Q: The target is a KH domain-containing protein from the Patescibacteria group.

Target sequence (residues cited without a prefix): MKDLLQFIIANITGSSDFEIDENREDSRVTYEVKTDPSIIGLVIGKEGKTIKNIRKILSVRATLEKVGVNISINPKEA

Starting antibody Fv (chains H: and L:, each numbered sequentially): VH: EVQLQQSGAELVKPGASVKLSCTASGFTLTSSIIHWVKQRPEQGLEWIGRISVSFGIRKYDPKFQGKATITADTSSNAAYLQLSSLTSEDTAVYFCARFYVNTNYWGQGTLVTVSS VL: DIVLTQSPASLAVSLGQRATISCRASESLQYEGIILLHWYQQKPGQPPKLLIYRGSNLASGIPTRFSGSGSRTDFTLTINPVEADDVATYYCQQLFSNLSAFGGGTKLEIK

The predicted pose of the binder on its target:
Amino acid sequence: MKDLLQFIIANITGSSDFEIDENREDSRVTYEVKTDPSIIGLVIGKEGKTIKNIRKILSVRATLEKVGVNISINPKEA
Amino acid sequence: EVQLQQSGAELVKPGASVKLSCTASGFTLTSSIIHWVKQRPEQGLEWIGRISVSFGIRKYDPKFQGKATITADTSSNAAYLQLSSLTSEDTAVYFCARFYVNTNYWGQGTLVTVSS
Amino acid sequence: DIVLTQSPASLAVSLGQRATISCRASESLQYEGIILLHWYQQKPGQPPKLLIYRGSNLASGIPTRFSGSGSRTDFTLTINPVEADDVATYYCQQLFSNLSAFGGGTKLEIK
């Protein structure tokens, strides 16, 4: 799942200036995506449309892996 | 030290084209998004577009579609703005910029004067 | 496209007083606690200088007399107290959509 999320974000933004942290607990995986401020708006999209679609794609994969998935998007801190 | 150095002022005739450069030092453009911004004399800032240097993906404000072409060359660590079919409306200072975390890096600007 | 409307277009403020500059967006610049509205200062012959990023965060090297506030569509830059060095034009910028945009600018003068 982490590799899929990384691939999607890189292709949407055209940038590798982001980090993904995975936190796995029991039957739940949380990904924290930390992006450069210059690309975070591309990841979220107008009215959250892009991040909503990213979450839908990841939820299909999470179902196949039998886990719950959460994705948070945050700006990178200096 | 991180810098964006822009090419020198241009004086051009209507109908011509011009290509402006923006060279990075202190960082590589490969993982960067470079933005171009226009400012006409005594006017506000207008976003022209951006390039994702690694992927070559470009996006333009519709107002500049067909007017502006943004490119990059990783071997020279530079981004470029080409303006075509110049008119007096294209007389402006053109900035390149990289927006990053809690700082932004702007070039010093390039004045383009379109004069008959 | 997200349109940014700044007001006023110009203002004059006495030294030591408060200046308040407004930026209104045609659509929300906030999603899940993330605000992508930035404030810039520009003096003649210079590129813009970042003052406030992500709504309320002070950029590196900027005095604390500058502050940003607001949410969703309504944002404010406050300068308190105003000093002579603050004579400039101020812009808001959104980076939330696929197309970046700037506000029309607000010119600050000392009266």

A: All structures and effects on binding here are a model's predictions, plausible but unmeasured.

Q: What does H:S32K/L:L95T do?

A: H:Ser32 has no steady contact, and L:Leu95 grazes Pro37 and Gly41. The modelled interface improves, making this the running best. H:Lys32 sits near the like-charged Lys76 and L:Thr95 makes only light contact, so the gain may be indirect, perhaps through a new hydrogen bond from H:His35 to Ser38.

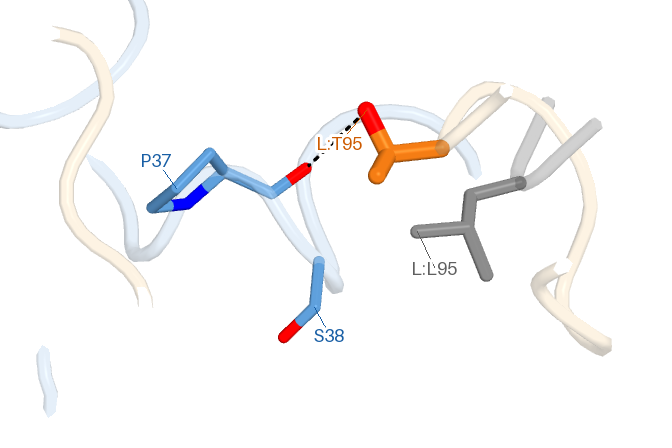
L:L95T beside Pro37 and Ser38, with the old side chain gray, the new one orange and target residues blue. Only one of the repeated predictions is pictured each time, with dashes for its possible hydrogen bonds; the text goes by what most predictions agree on, which may be fewer bonds.

Q: And adding H:S31D/H:V101D/L:I34L?

A: H:Ser31 lies against Ser16 and bonds backbone to backbone with Asp17. H:Val101 does likewise with Lys76 while touching Pro75 to Glu77, and L:Ile34 brushes Ile73. This variant is expected to be a stronger binder and becomes the running best. L:Leu34 settles on Ile40 and Pro75, H:Asp101 keeps the backbone bond, and H:Ile33 gains one to Asp17. These may outweigh H:Asp31's fainter contact and the acid placed near Glu77.

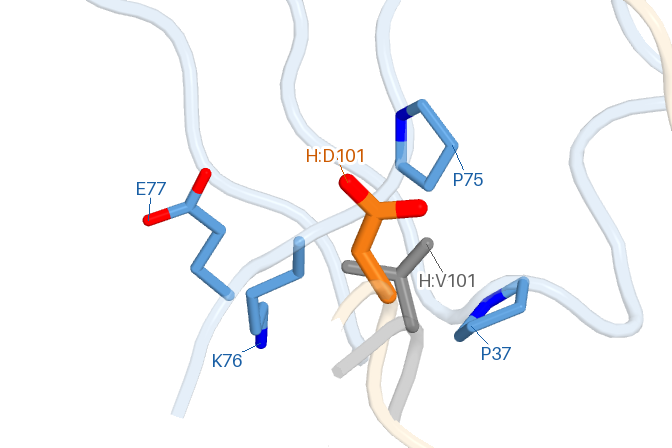
H:V101D with Pro75, Lys76 and Glu77.

Q: How about H:I33Y/H:I57V/H:T103V?

A: H:Ile33 rests on Asp17, Asp36 and Ile39, H:Ile57 covers Gly14, and H:Thr103 skims Ala78. The modelled interface is about as good as before, so the running best stays. H:Tyr33 reaches Ser15, Asp36, Ser38 and Ile39, possibly offsetting lost hydrogen bonds to Ser15, Ser16 and Asp17. Both valines make only marginal contact.

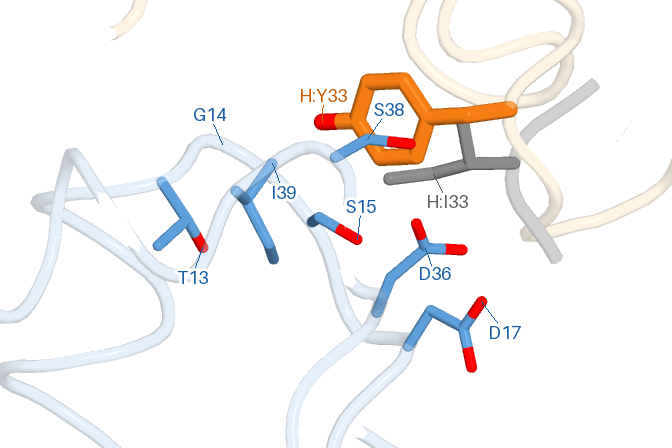
H:I33Y among Ser15, Asp17, Asp36, Ser38 and Ile39.

Q: What happens with H:D31E/H:H35R?

A: H:Asp31 grazes Ser16 and Asp17, and H:His35 hydrogen-bonds to Ser38. The variant is expected to be a weaker binder and is dropped. H:Glu31 remains peripheral, H:Arg35 bonds to the Ser38 backbone, and H:Ile33 loses both aspartates. The long arginine may fit poorly where a compact ring sat.

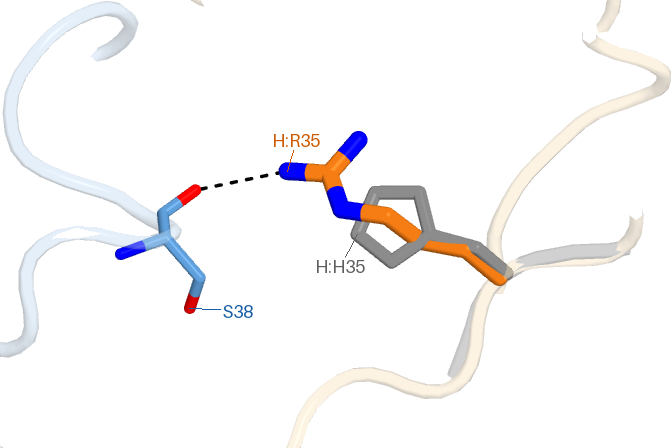
H:H35R at Ser38, with the old binder laid onto the new pose.

Q: What about L:E27A/L:F96L?

A: L:Glu27 brushes Lys46, while L:Phe96 lightly touches Gly41, Leu42, Ile44 and Gly45. The modelled interface deteriorates relative to the running best. L:Ala27 has no steady contact, and L:Leu96 packs only on Ile44. Losing an acid near a lysine, or a broad ring over the helix, could be responsible.

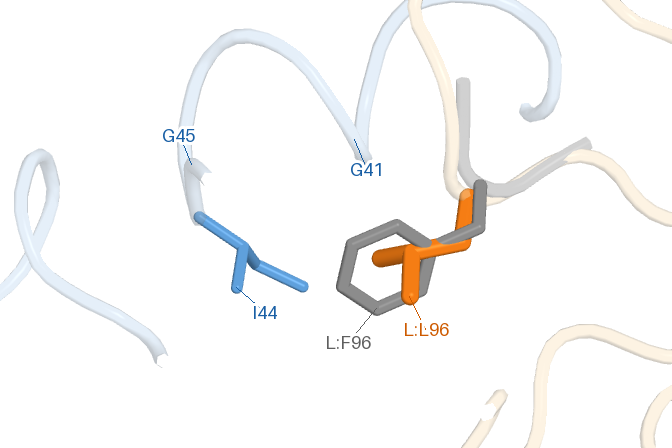
L:F96L near Gly41, Ile44 and Gly45.

Q: And H:I33V/L:E27I?

A: H:Ile33 spans Asp17, Asp36 and Ile39, and L:Glu27 is at the edge of Lys46. A weaker binder is expected, so neither replacement is kept. H:Val33 holds both aspartates but falls short of Ile39, and L:Ile27 loses touch with the target. The lost charge may matter here too.

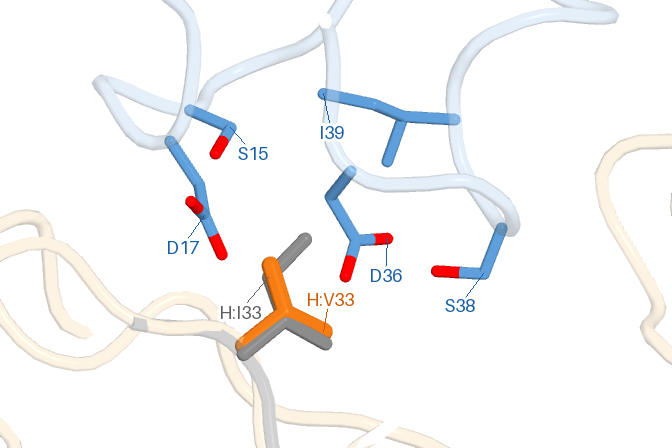
H:I33V with Asp17, Asp36 and Ile39.

Q: How does H:F99E/L:E27Y/L:Y31R fare?

A: H:Phe99 skims Asp36 and Pro37, L:Glu27 skims Lys46, and L:Tyr31 lies across Ile44, Glu47, Gly48 and Ile51. The modelled interface deteriorates, and the running best stands. The pose shifts: L:Tyr27 meets Lys46 and Glu47, L:Arg31 retains only Ile44 and Glu47, and H:Glu99 grazes Ser38. Charged side chains probably substitute poorly for the two rings.

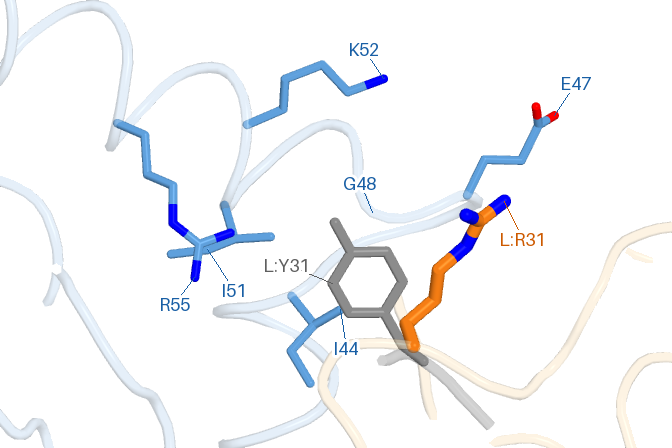
L:Y31R facing Ile44, Glu47, Gly48 and Ile51.

Q: What comes of H:I33S/H:F55N/L:Y31V?

A: H:Ile33 sits on Asp17, Asp36 and Ile39, H:Phe55 on Gly14 to Ser16, and L:Tyr31 on the patch from Ile44 to Ile51. Predicted binding is essentially unchanged, and the variant is set aside. H:Ser33 hydrogen-bonds to both aspartates and H:Asn55 to the Gly14 backbone, while L:Val31 reaches only Ile44. New polar bonds seem to balance lost packing.

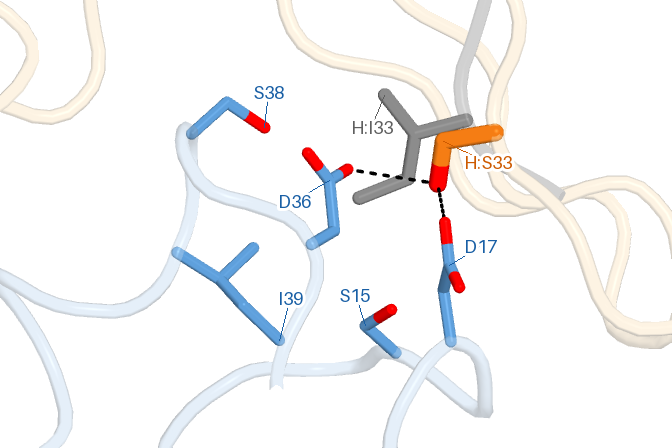
H:I33S with Asp17, Asp36 and Ile39.

Q: And H:I33V/H:S52V/H:D101N?

A: Alongside H:Ile33's three partners, H:Ser52 hydrogen-bonds to Ser15, and H:Asp101 pairs with the Lys76 backbone near Glu77. The expectation is a weaker binder, which is discarded. H:Asn101 bonds to Glu77 but loses Lys76, H:Val33 loses Asp17, and H:Val52 merely rests on Ser15. Relieving charge repulsion apparently cannot repay the lost hydrogen bonds.

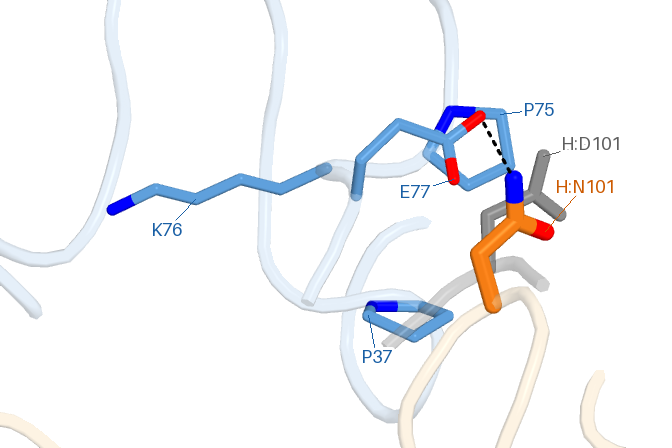
H:D101N beside Pro75, Lys76 and Glu77.

Q: What does H:R50L/H:S54K/H:N102S do?

A: H:Arg50 lightly touches Ser38, Ile39 and Leu42, H:Ser54 hydrogen-bonds to Ser16, and H:Asn102 leans on Glu77. The modelled interface deteriorates sharply, leaving the running best in place. No reliable binding arrangement emerges, so contacts cannot show which replacement is responsible.

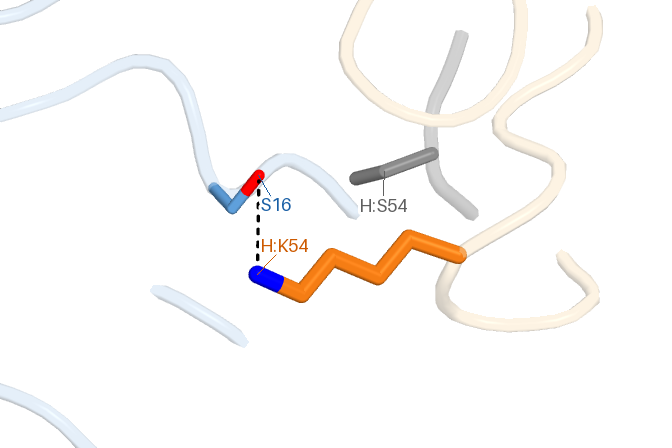
H:S54K with Ser16.

Q: How about L:E32W/L:T95W?

A: L:Glu32 forms a salt bridge with Arg55, and L:Thr95 brushes Pro37, Ile40 and Gly41. The variant is expected to bind about as well as the running best, which stays. L:Trp32 covers Ile44, Gly48, Ile51, Lys52 and Arg55, and L:Trp95 meets Pro37 and Ser38. However, the salt bridge goes and L:Tyr31 loses much of the same patch, suggesting an even trade.

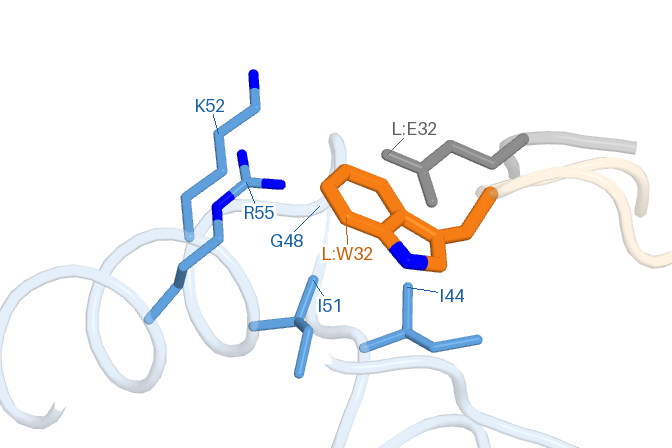
L:E32W with Ile44, Gly48, Ile51, Lys52 and Arg55.

Q: And H:D31E/H:I33L/H:R98K?

A: H:Asp31 grazes Ser16 and Asp17, H:Ile33 contacts Asp17, Asp36 and Ile39, and H:Arg98 makes salt bridges to both aspartates. The modelled interface deteriorates, so these are dropped. In a shifted pose, H:Glu31 and H:Leu33 make only faint contact and H:Lys98 has no steady partner. Lysine keeps the charge but lacks arginine's broad tip, which may be needed to span two acids.

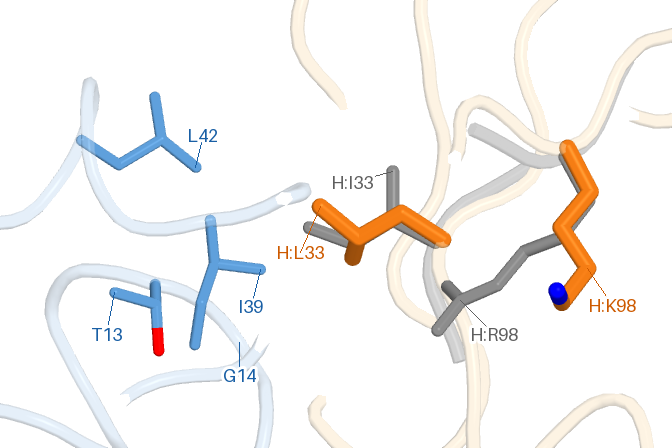
H:I33L/H:R98K near Thr13, Gly14, Ile39 and Leu42, with the old binder laid onto the new pose.

Q: What happens with H:I33R/H:I57T/L:Y31L?

A: H:Ile33 lies by the two aspartates and Ile39, H:Ile57 on Gly14, and L:Tyr31 across Ile44 to Ile51. A much weaker binder is expected, and the running best holds. The model finds no convincing placement. Arginine might crowd the space beside H:Arg98, but that is conjecture.

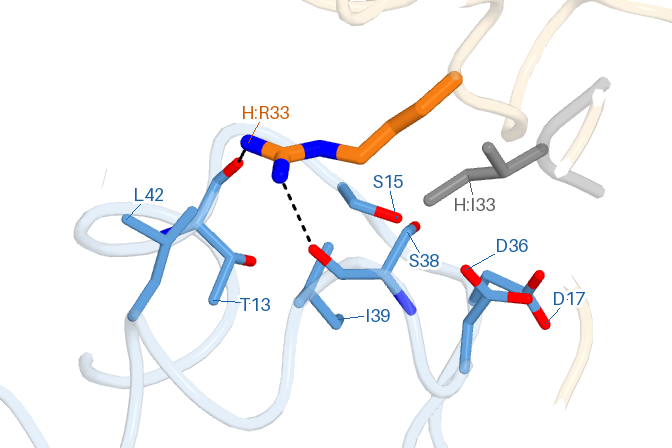
H:I33R with Asp17, Asp36 and Ile39.

Q: What about H:K32H/L:R54Y?

A: H:Lys32 just reaches Asp17, and L:Arg54 rests on Pro75. The modelled interface deteriorates badly, and the pair is rejected. H:His32 still grazes Asp17 and L:Tyr54 adds Pro37, yet H:Arg98 loses both salt bridges. That loss, with two positive charges removed opposite an acidic surface, plausibly outweighs the added packing.

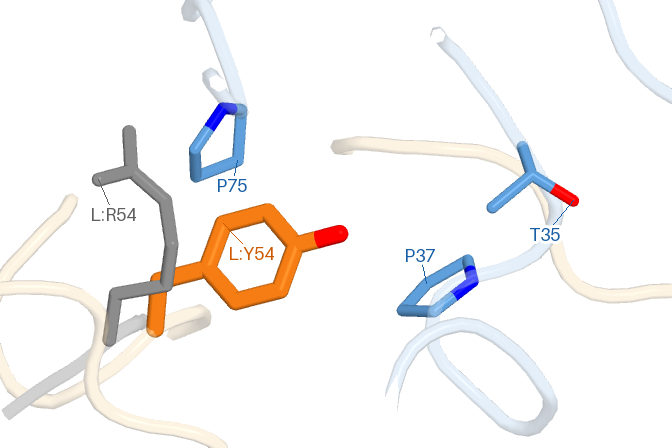
L:R54Y beside Pro37 and Pro75.

Q: And H:I33Y/H:I57S/H:Y100N?

A: H:Ile33 touches Asp17, Asp36 and Ile39, H:Ile57 touches Gly14, and H:Tyr100 stretches along Lys76 to Ala78. This is expected to be a far weaker binder and is not kept. H:Tyr33 bonds to the Thr13 backbone and touches Ile39, H:Ser57 only skims Gly14, and H:Asn100 retains just Ala78. Since H:I33Y appeared in a neutral variant, the two shrunken side chains are likelier causes.

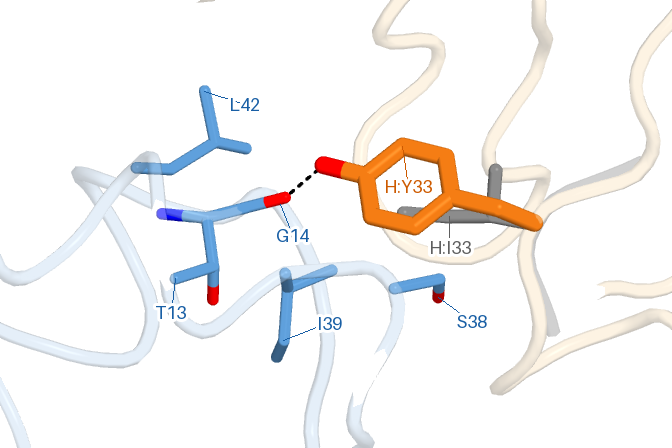
H:I33Y near Thr13 and Ile39, with the old binder laid onto the new pose.

Q: How does H:D31L/H:H35S/L:F96Q fare?

A: H:Asp31 brushes Ser16 and Asp17, H:His35 bonds to Ser38, and L:Phe96 skims the stretch from Gly41 to Gly45. Against the running best, the modelled interface deteriorates. H:Leu31 and L:Gln96 make slight contact, while H:Ser35 seems too short to reach Ser38. Both variants that replace H:His35 lose ground, as do both that replace L:Phe96, though neither position changes alone.

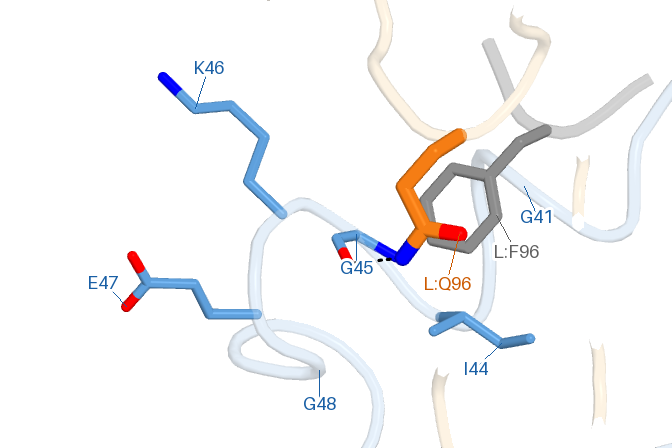
L:F96Q near Gly41, Ile44 and Gly45.

Q: What does H:S52Q/L:Y31F/L:S100F do?

A: H:Ser52 bonds to Ser15, L:Tyr31 covers Ile44, Glu47, Gly48 and Ile51, and L:Ser100 has no steady contact. The variant is expected to be a stronger binder and becomes the running best. H:Gln52 hydrogen-bonds to the backbone of Thr13 and Gly14, L:Phe31 keeps the nonpolar contacts, and L:Phe100 adds packing on Ser38. Together these appear to outweigh H:Ile33's loss of Asp17 and Ile39.

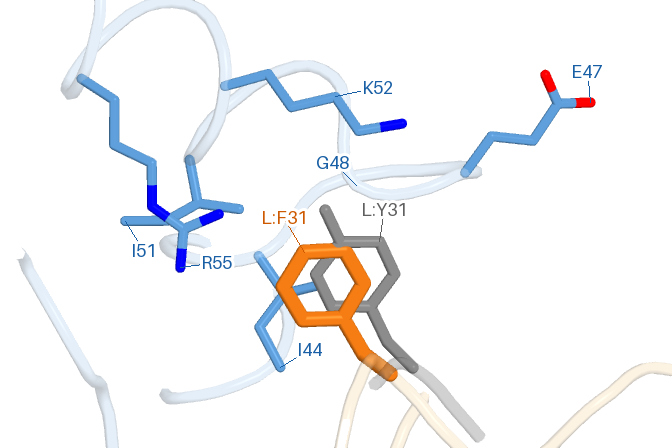
L:Y31F with Ile44, Glu47, Gly48 and Ile51.

Q: Which design is best overall?

A: That one, carrying H:S31D/H:S32K/H:S52Q/H:V101D and L:Y31F/L:I34L/L:L95T/L:S100F. It is expected to be a much stronger binder than the start, although confidence in its modelled interface is moderate.

Final sequence: VH: EVQLQQSGAELVKPGASVKLSCTASGFTLTDKIIHWVKQRPEQGLEWIGRIQVSFGIRKYDPKFQGKATITADTSSNAAYLQLSSLTSEDTAVYFCARFYDNTNYWGQGTLVTVSS VL: DIVLTQSPASLAVSLGQRATISCRASESLQFEGLILLHWYQQKPGQPPKLLIYRGSNLASGIPTRFSGSGSRTDFTLTINPVEADDVATYYCQQTFSNLFAFGGGTKLEIK

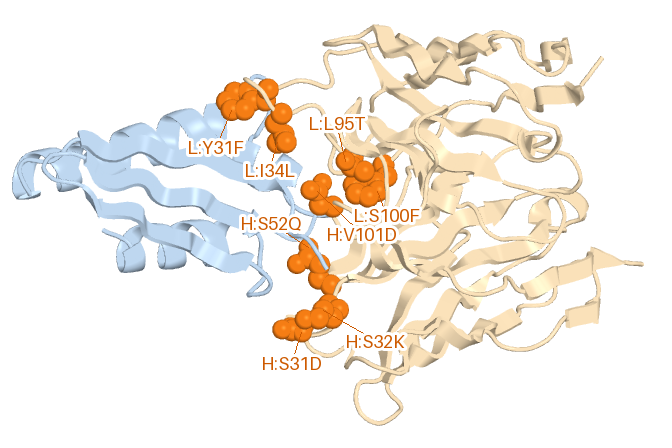
The whole final complex, with the target pale blue, the binder pale orange and side chains that differ from the start as orange spheres.

Q: What does this target want from a binder?

A: Replacements always come in groups here, so individual roles are inferences. The predictions favor H:Arg98 bridging Asp17 and Asp36, H:His35 and H:Arg50 hydrogen-bonding at Ser38 with L:Phe100 packed alongside, and the longer polar H:Gln52 reaching the Thr13 and Gly14 backbone. Along the target's tail, they favor the ring of H:Tyr100, a backbone bond from H:Asp101, and L:Leu34 and L:Arg54 against Pro75. The patch of Ile44, Gly48 and Ile51 suits an aromatic such as L:Phe31, with the acid L:Glu32 pairing with Arg55.

They disfavor losing the H:Arg98 salt bridges, replacing H:His35 or L:Phe96, removing the acid at L:27, shrinking H:Tyr100, and putting arginine at H:33 or L:31. Extra bulk seems to offer little when it only takes over a neighbor's contacts.